Reading a minibinder interface through its mutants

The target is a PEGA domain-containing protein from Bacteroidota, possibly just one domain of it.

Target sequence: MKKQYLLIWLLCLPLLSLAQQKEGRLQLSYAFTGIKEGYNHQEKVDLYLNDKLIYSGPAAAMDEKRAMDVSLPPGTWELRLESWEWYDEQWEAQTVANGYNIDAVWTSTIKVKKKKKLKIDLEFDIAQNEIREL

The starting design is a 66-residue minibinder: QRPLDLEEVDPSLAGRIEDLAAIAKRSGGKLTPQQQKVLARFQEKARQEGFLFNTEDLFEQAASPQ

Modelled complex:
């Protein structure tokens, strides 16, 4: 009976629409200031969402401003951005514990809305050991 | 023994040592055990390039009250 299959198909359409929720966008930029002579190493960042790695940026010199653009599901999320420096043939977390002048670890709670863009601009001030949202 | 010249050893090492000196200045002249291991790694690198240094003297020079 074809009416039975048509009815089932009509019931599935709304479920498929609900499952295809539009994501939000995070545009995050960061730059370092207070860089010492001889200190402009290769740097990269790792971005975590609720402690899960979701983005690993390309290596570039610290004096270059960088940005990322990431699609995220709607919700409230805990972000953590970690900076890593290339030194002595290895990547090292850029932290005071590892002998750097800055703890280059930024955390924030964000709310991602469907079809909306969230823009965050960060300054890592090495000389002051301070991270500022601009 | 010649005076320590971190720029002659490694300009990048000079920056790392200056960072440790700034950390030590903020902590009253002390480094944590992990930071001491980092310093020891830098001392070994400097030694391999022919320099010997007293870290107390180095930190005093780098952490000058300017």
């Amino acid at each position: 009976m074809k009416k039975q299959y048509l009815l089932i198909w009509l019931l599935c359409l709304p479920l498929l629409s609900l499952a295809q929720q539009k994501e939000g966008r995070l545009q995050l930029s960061y730059a370092f200031t207070g860089i010492k002579e001889g200190y402009n190493h290769q740097e990269k960042v790792d971005l975590y969402l609720n402690d899960k790695l979701i983005y690993s940026g390309p290596a570039a010199a610290m004096d270059e401003k960088r940005a990322m653009d990431v699609s995220l599901p709607p919700g409230t999320w805990e972000l953590r951005l970690e900076s890593w420096e290339w030194y002595d043939e290895q990547w090292e977390a850029q932290t005071v514990a590892n002998g750097y002048n800055i703890d280059a670890v930024w955390t924030s709670t964000i709310k991602v809305k469907k079809k909306k863009k969230l823009k965050i601009d960060l300054e890592f001030d090495i000389a002051q050991n301070e991270i500022r949202e601009l | 023994q010649r005076p320590l010249d971190l720029e002659e050893v490694d300009p990048s090492l000079a920056g790392r040592i200056e960072d440790l000196a700034a950390i030590a200045k903020r902590s009253g002249g002390k480094l944590t055990p992990q930071q001491q291991k980092v310093l020891a790694r830098f001392q070994e690198k400097a030694r391999q390039e022919g320099f010997l240094f007293n870290t107390e003297d180095l930190f005093e020079q780098a952490a000058s009250p300017q």

Two binder helices sit against a surface made mostly of target loops. Helix 1 meets the target's Lys36, Tyr39, His41 and much of the loop from Val96 to Asn101, and helix 2 also touches that loop. Both reach the target's strand residues Tyr87 and Glu92.

All structures and binding effects here are computational estimates, and only experiments could confirm them. Each mutant is compared with the parent, the best design so far. Mutated residues belong to the binder, and their contact partners to the target.

1. The first mutant combines Glu18Arg, Asp19Ser and Lys45Tyr. Glu18 grazes the target's Lys36, Asp19 forms a salt bridge with it and hydrogen-bonds to Tyr39, and Lys45 pairs with Asp88. The calculation strongly disfavors the set, and the starting design remains the parent. No reliable pose emerges. Lost charge pairing is a plausible cause, though no single mutation can be blamed.

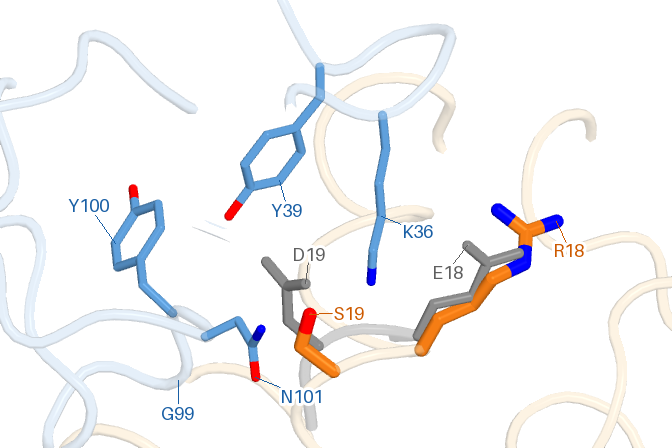
Asp19Ser and Glu18Arg overlaid on the parent's pose, with old side chains gray, new ones orange and target residues, including Lys36 and Tyr39, blue. Throughout, dashed lines are the polar contacts of just the one model drawn; the text counts only contacts that most of the models share.

2. Ser12Ala removes a helix 1 hydroxyl that hydrogen-bonds to the target's His41. This is strongly disfavored and leaves the binding mode uncertain. Alanine's side chain cannot make that bond, suggesting that this small polar contact matters.

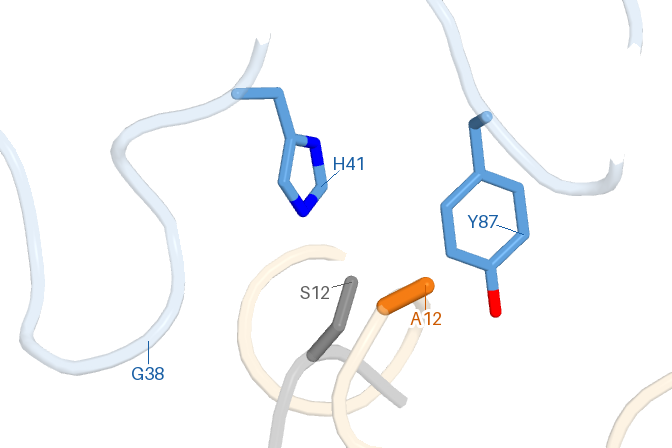
Ser12Ala overlaid on the parent's pose near target His41 and Tyr87.

3. Ile23Val trims a helix 1 side chain resting on the target's Val96 and Gly99. The mutant is heavily disfavored, with no dependable placement. Valine is just one carbon smaller, so a close fit against the loop may be needed.

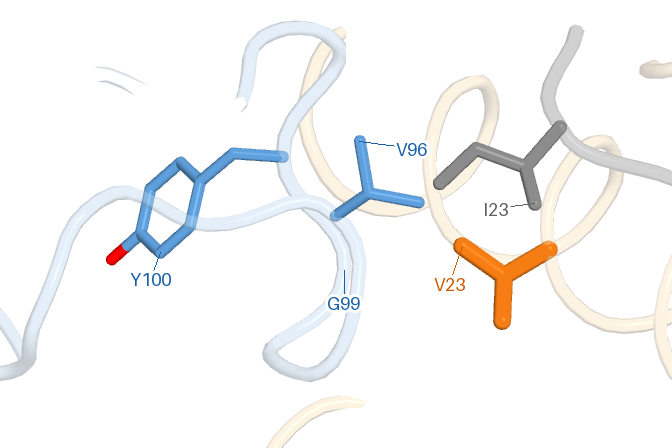
Ile23Val beside target Val96, Gly99 and Tyr100.

4. Leu20Tyr, Gln34Phe and Val38Gln arrive together. Leu20 lies against the target's Gly99, Gln34 touches Ala97 and hydrogen-bonds to Asn98, and Val38 contacts Asn98. The calculation strongly disfavors them and cannot settle on a pose. All three side chains grow, perhaps crowding the loop, and phenylalanine lacks glutamine's hydrogen-bonding amide.

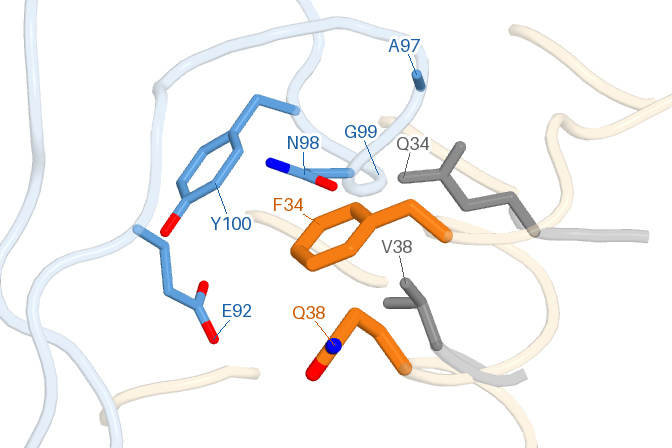
Gln34Phe and Val38Gln overlaid on the parent's pose near target Ala97 and Asn98.

5. This mutant carries Glu18Arg, Asp19Tyr and Ser64Ala. Glu18 and Asp19 face the target's Lys36, while Ser64, in a loop, has no lasting target contact. It is disfavored by a wide margin, and its position is unresolved. As in mutant 1, two acids near a lysine give way to a net positive charge, a likely mismatch.

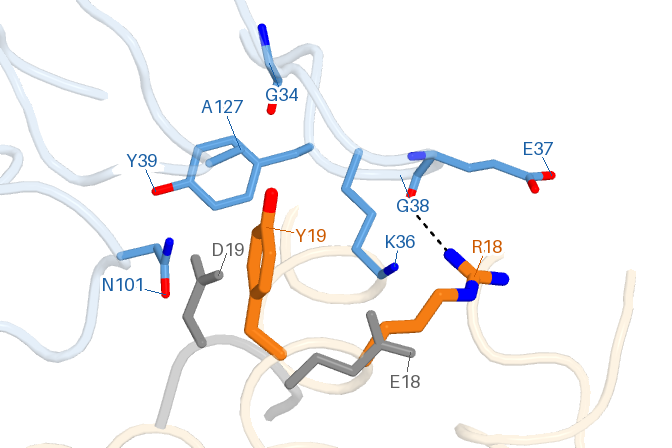
Asp19Tyr and Glu18Arg with target Lys36, Tyr39 and Asn101.

6. Gln35Asp alters a helix 2 residue that hydrogen-bonds to the backbone of target Val96 and leans on Ala97. The change is sharply disfavored, giving no trustworthy complex. Aspartate is shorter and charged, and probably cannot stand in for the neutral amide.

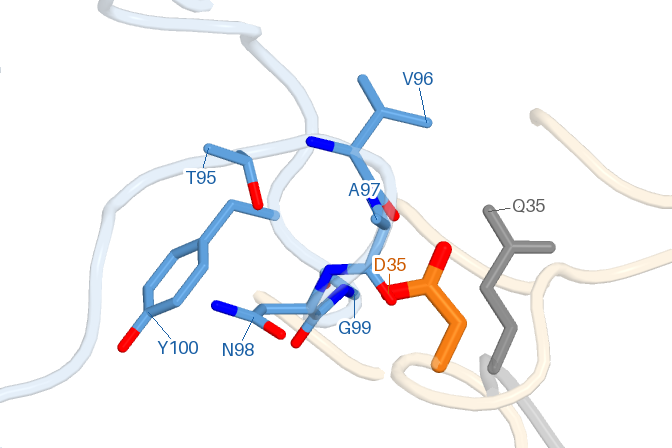
Gln35Asp overlaid on the parent's pose near target Val96 and Ala97.

7. Ile23Met puts a longer, flexible chain where isoleucine meets the target's Val96 and Gly99. The calculation strongly disfavors it, and the pose is uncertain. Taken with valine, this suggests that isoleucine's particular shape matters beyond being hydrophobic.

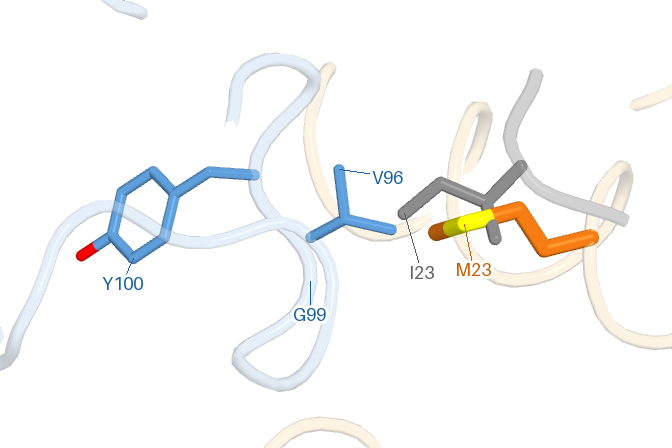
Ile23Met beside target Val96, Gly99 and Tyr100.

8. Next come Leu13Gly, Arg41Trp and Phe42Met. Leu13 brushes the target's Tyr87, Arg41 forms a salt bridge with Glu92, and Phe42 rests on Tyr87. The trio is heavily disfavored and cannot be placed reliably. Tryptophan gives up the charge pair and glycine may loosen helix 1, but their effects cannot be separated from methionine's.

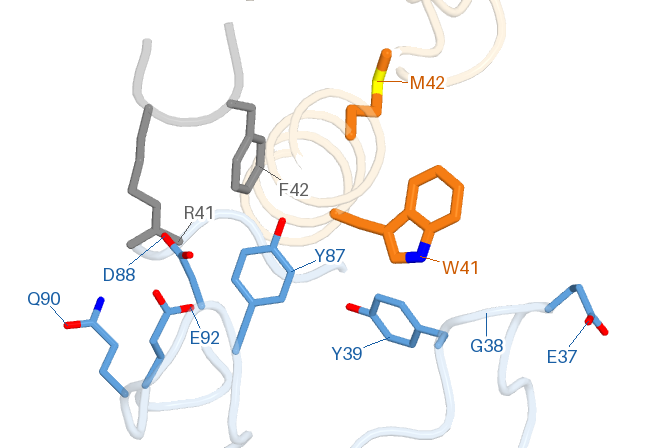
Arg41Trp and Phe42Met overlaid on the parent's pose near target Tyr87 and Glu92.

9. Ser12Thr, Arg16His and Arg41Lys are tested as a group. Ser12 bonds to the target's His41, and both arginines pair with Glu92. Arg16 also lies against Tyr39, Tyr87 and Tyr100, and hydrogen-bonds to Tyr100 and the Asn98 backbone. The group is strongly disfavored, with no convincing pose. Histidine's shorter reach is one suspect, though either conservative swap could contribute.

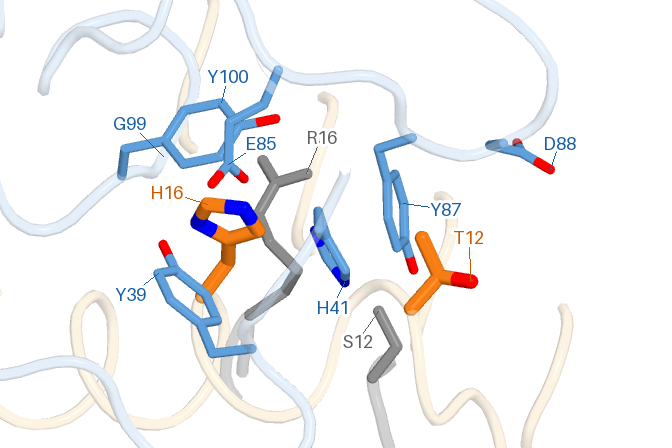
Arg16His and Ser12Thr overlaid on the parent's pose near target His41, Tyr87 and Tyr100.

10. Arg16Ser, Leu20Arg and Gln35Lys change the residues that meet the target's tyrosines, Gly99 and Val96 backbone, respectively. The calculation disfavors this combination by a large margin and leaves its docking unclear. Serine is probably too short to replace Arg16, and the new charges may suit the uncharged loop poorly.

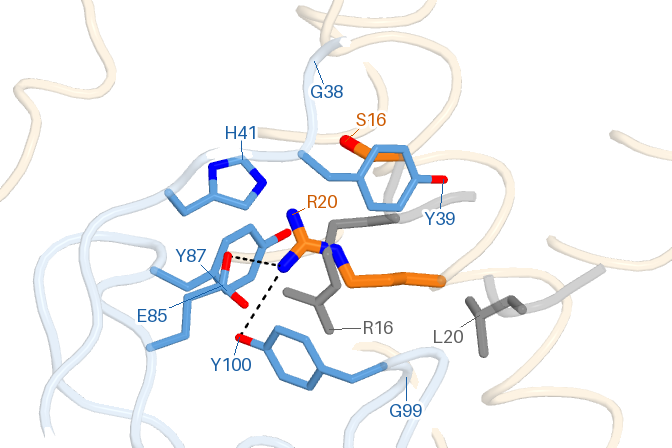
Arg16Ser and Leu20Arg with target Tyr39, Tyr87, Gly99 and Tyr100.

11. Arg16Asp reverses the charge that pairs with the target's Glu92 amid the tyrosines. It is strongly disfavored, and no clear pose results. Aspartate would likely repel Glu92 while offering the rings little surface.

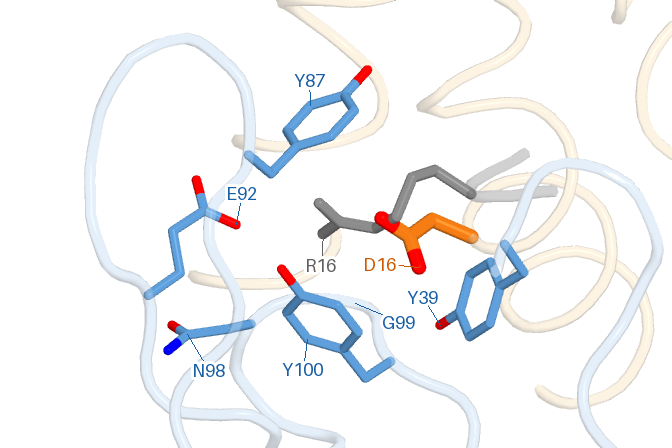
Arg16Asp overlaid on the parent's pose near target Glu92 and Tyr100.

12. Arg26His replaces a helix 1 residue that hydrogen-bonds to the target's Asn101. The swap is sharply disfavored, leaving the arrangement in doubt. Histidine can form hydrogen bonds too, but may not reach far enough.

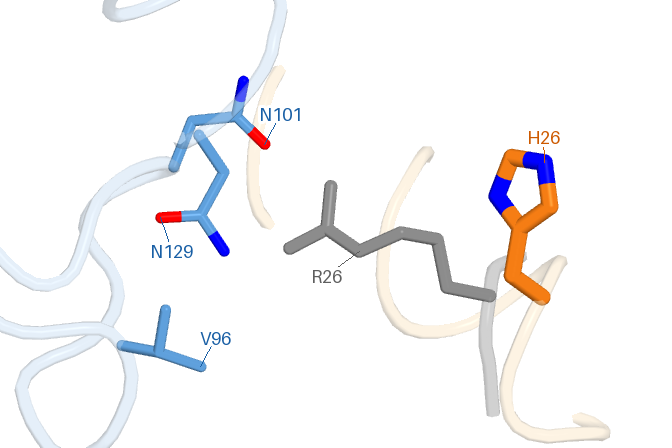
Arg26His overlaid on the parent's pose near target Asn101 and Asn129.

13. Ser12Ala, Ile23Val and Phe42Lys alter contacts with the target's His41, Val96 and Tyr87, respectively. The calculation heavily disfavors the mutant and finds no dependable pose. The first two mutations each fared badly alone, so this reveals little about lysine at 42.

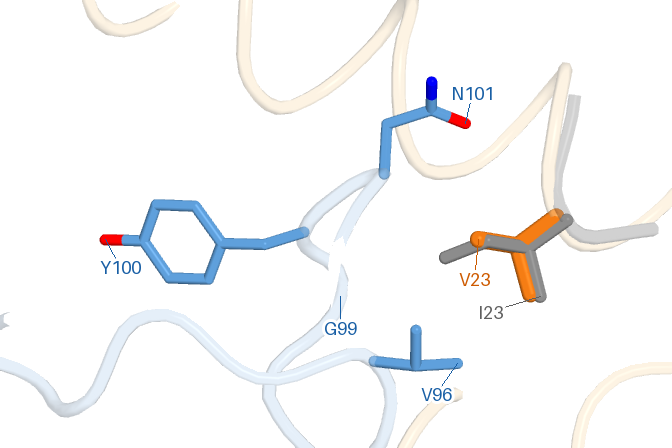
Ile23Val with target Val96, Gly99, Tyr100 and Asn101.

14. Arg16Glu tries a longer acid in place of the arginine paired with the target's Glu92. It is strongly disfavored, with an unresolved interface. The extra carbon over aspartate brings no rescue, consistent with a need for both reach and positive charge.

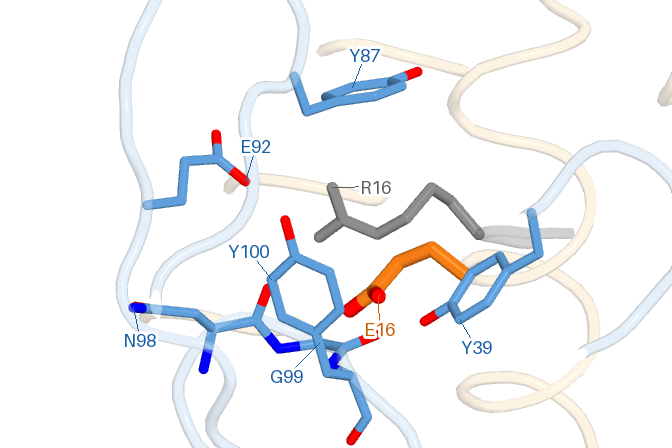
Arg16Glu overlaid on the parent's pose near target Glu92 and Tyr100.

15. Gln35Arg brings a long, positive side chain to the spot where glutamine bonds to the target's Val96 backbone. It is disfavored by a wide margin and has no reliable placement. With both charges faring poorly, a neutral amide of glutamine's length seems the better fit.

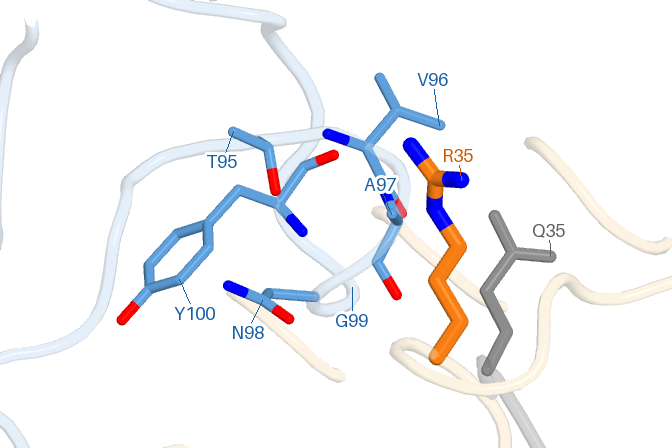
Gln35Arg overlaid on the parent's pose near target Val96 and Ala97.

16. Arg26Asn offers an amide in place of the arginine bonded to the target's Asn101. The calculation strongly disfavors it, and the pose stays uncertain. Like histidine, asparagine lacks arginine's length and dependable charge, and either could matter.

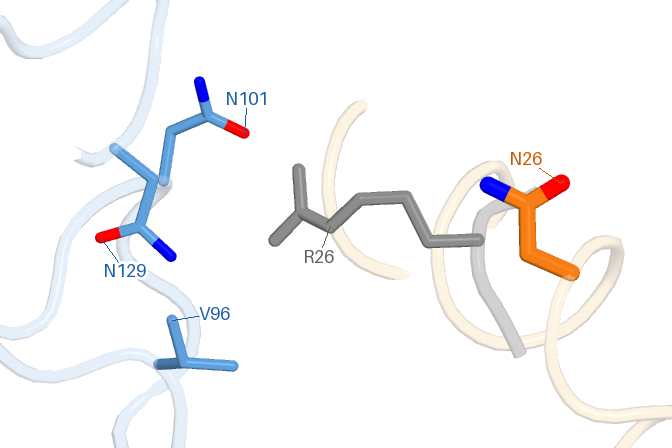
Arg26Asn with target Val96, Asn101 and Asn129.

17. Phe42Leu exchanges the helix 2 ring resting on the target's Tyr87 for a smaller, branched side chain. It is favored by the calculation and becomes the parent. Leucine still contacts Tyr87, while the binder's Glu18 now packs against Lys36 and Arg26 gains a hydrogen bond to the Asn101 backbone. Leucine may let the helices seat better. Methionine and lysine appeared here only alongside other mutations, so their own effects are unknown.

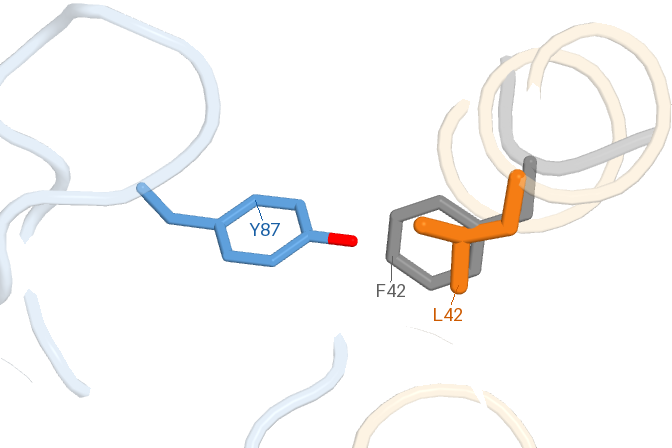
Phe42Leu beside target Tyr87.

18. Ala22Gln, Phe59Leu and Gln61Arg are added to the Leu42 parent. Ala22 only skims the target's Asn101, and the other two, on helix 3, make no consistent target contact. The calculation favors the set, and all three are kept. Gln22 and the binder's Ile23 now pack against Asn101, although Arg26 loses its new backbone bond. Glutamine's reach may help, but no mutant isolates it, and the contacts do not explain any helix 3 contribution.

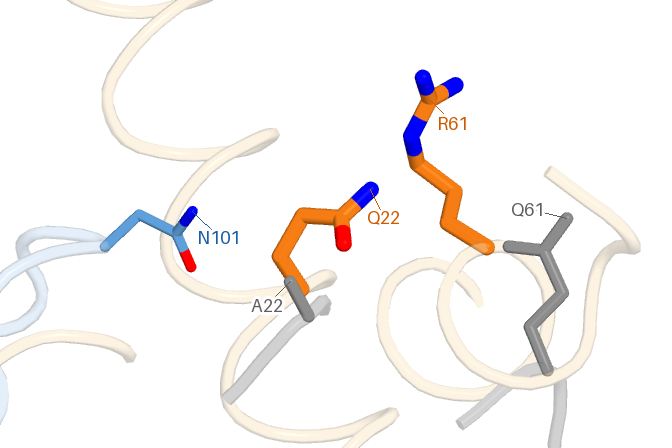
Ala22Gln and Gln61Arg, with target Asn101.

The best design carries Ala22Gln, Phe42Leu, Phe59Leu and Gln61Arg. It is strongly favored over the start, and its interface is predicted with confidence.

Final sequence: QRPLDLEEVDPSLAGRIEDLAQIAKRSGGKLTPQQQKVLARLQEKARQEGFLFNTEDLLERAASPQ

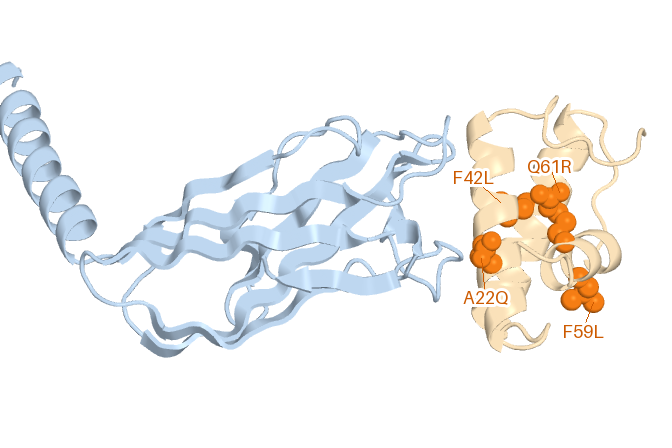
The final complex, with the target pale blue, the binder pale orange and changed side chains as orange spheres.

What does this target want? On the binder's helix 1, the predictions favor a long, positive Arg16 reaching the target's Glu92 and tyrosines, a Ser12 hydroxyl for His41, a well-fitted Ile23 against Val96 and Gly99, and a long Arg26 for Asn101. On helix 2, they favor neutral Gln35 at the target's Val96 backbone and leucine over phenylalanine at 42, against Tyr87.

Other preferences are less certain because those positions changed only in groups. The favored design keeps acidic Glu18 and Asp19 by the target's Lys36, and basic Arg41 and Lys45 by its Asp88 and Glu92 patch. It also places Gln34 and Val38 against Asn98, and Gln22 against Asn101.

The predictions argue against acids at binder position 16, charge at 35, shorter side chains at 26 and losing the hydroxyl at 12. At 23, even similar hydrophobic residues such as valine and methionine are disfavored.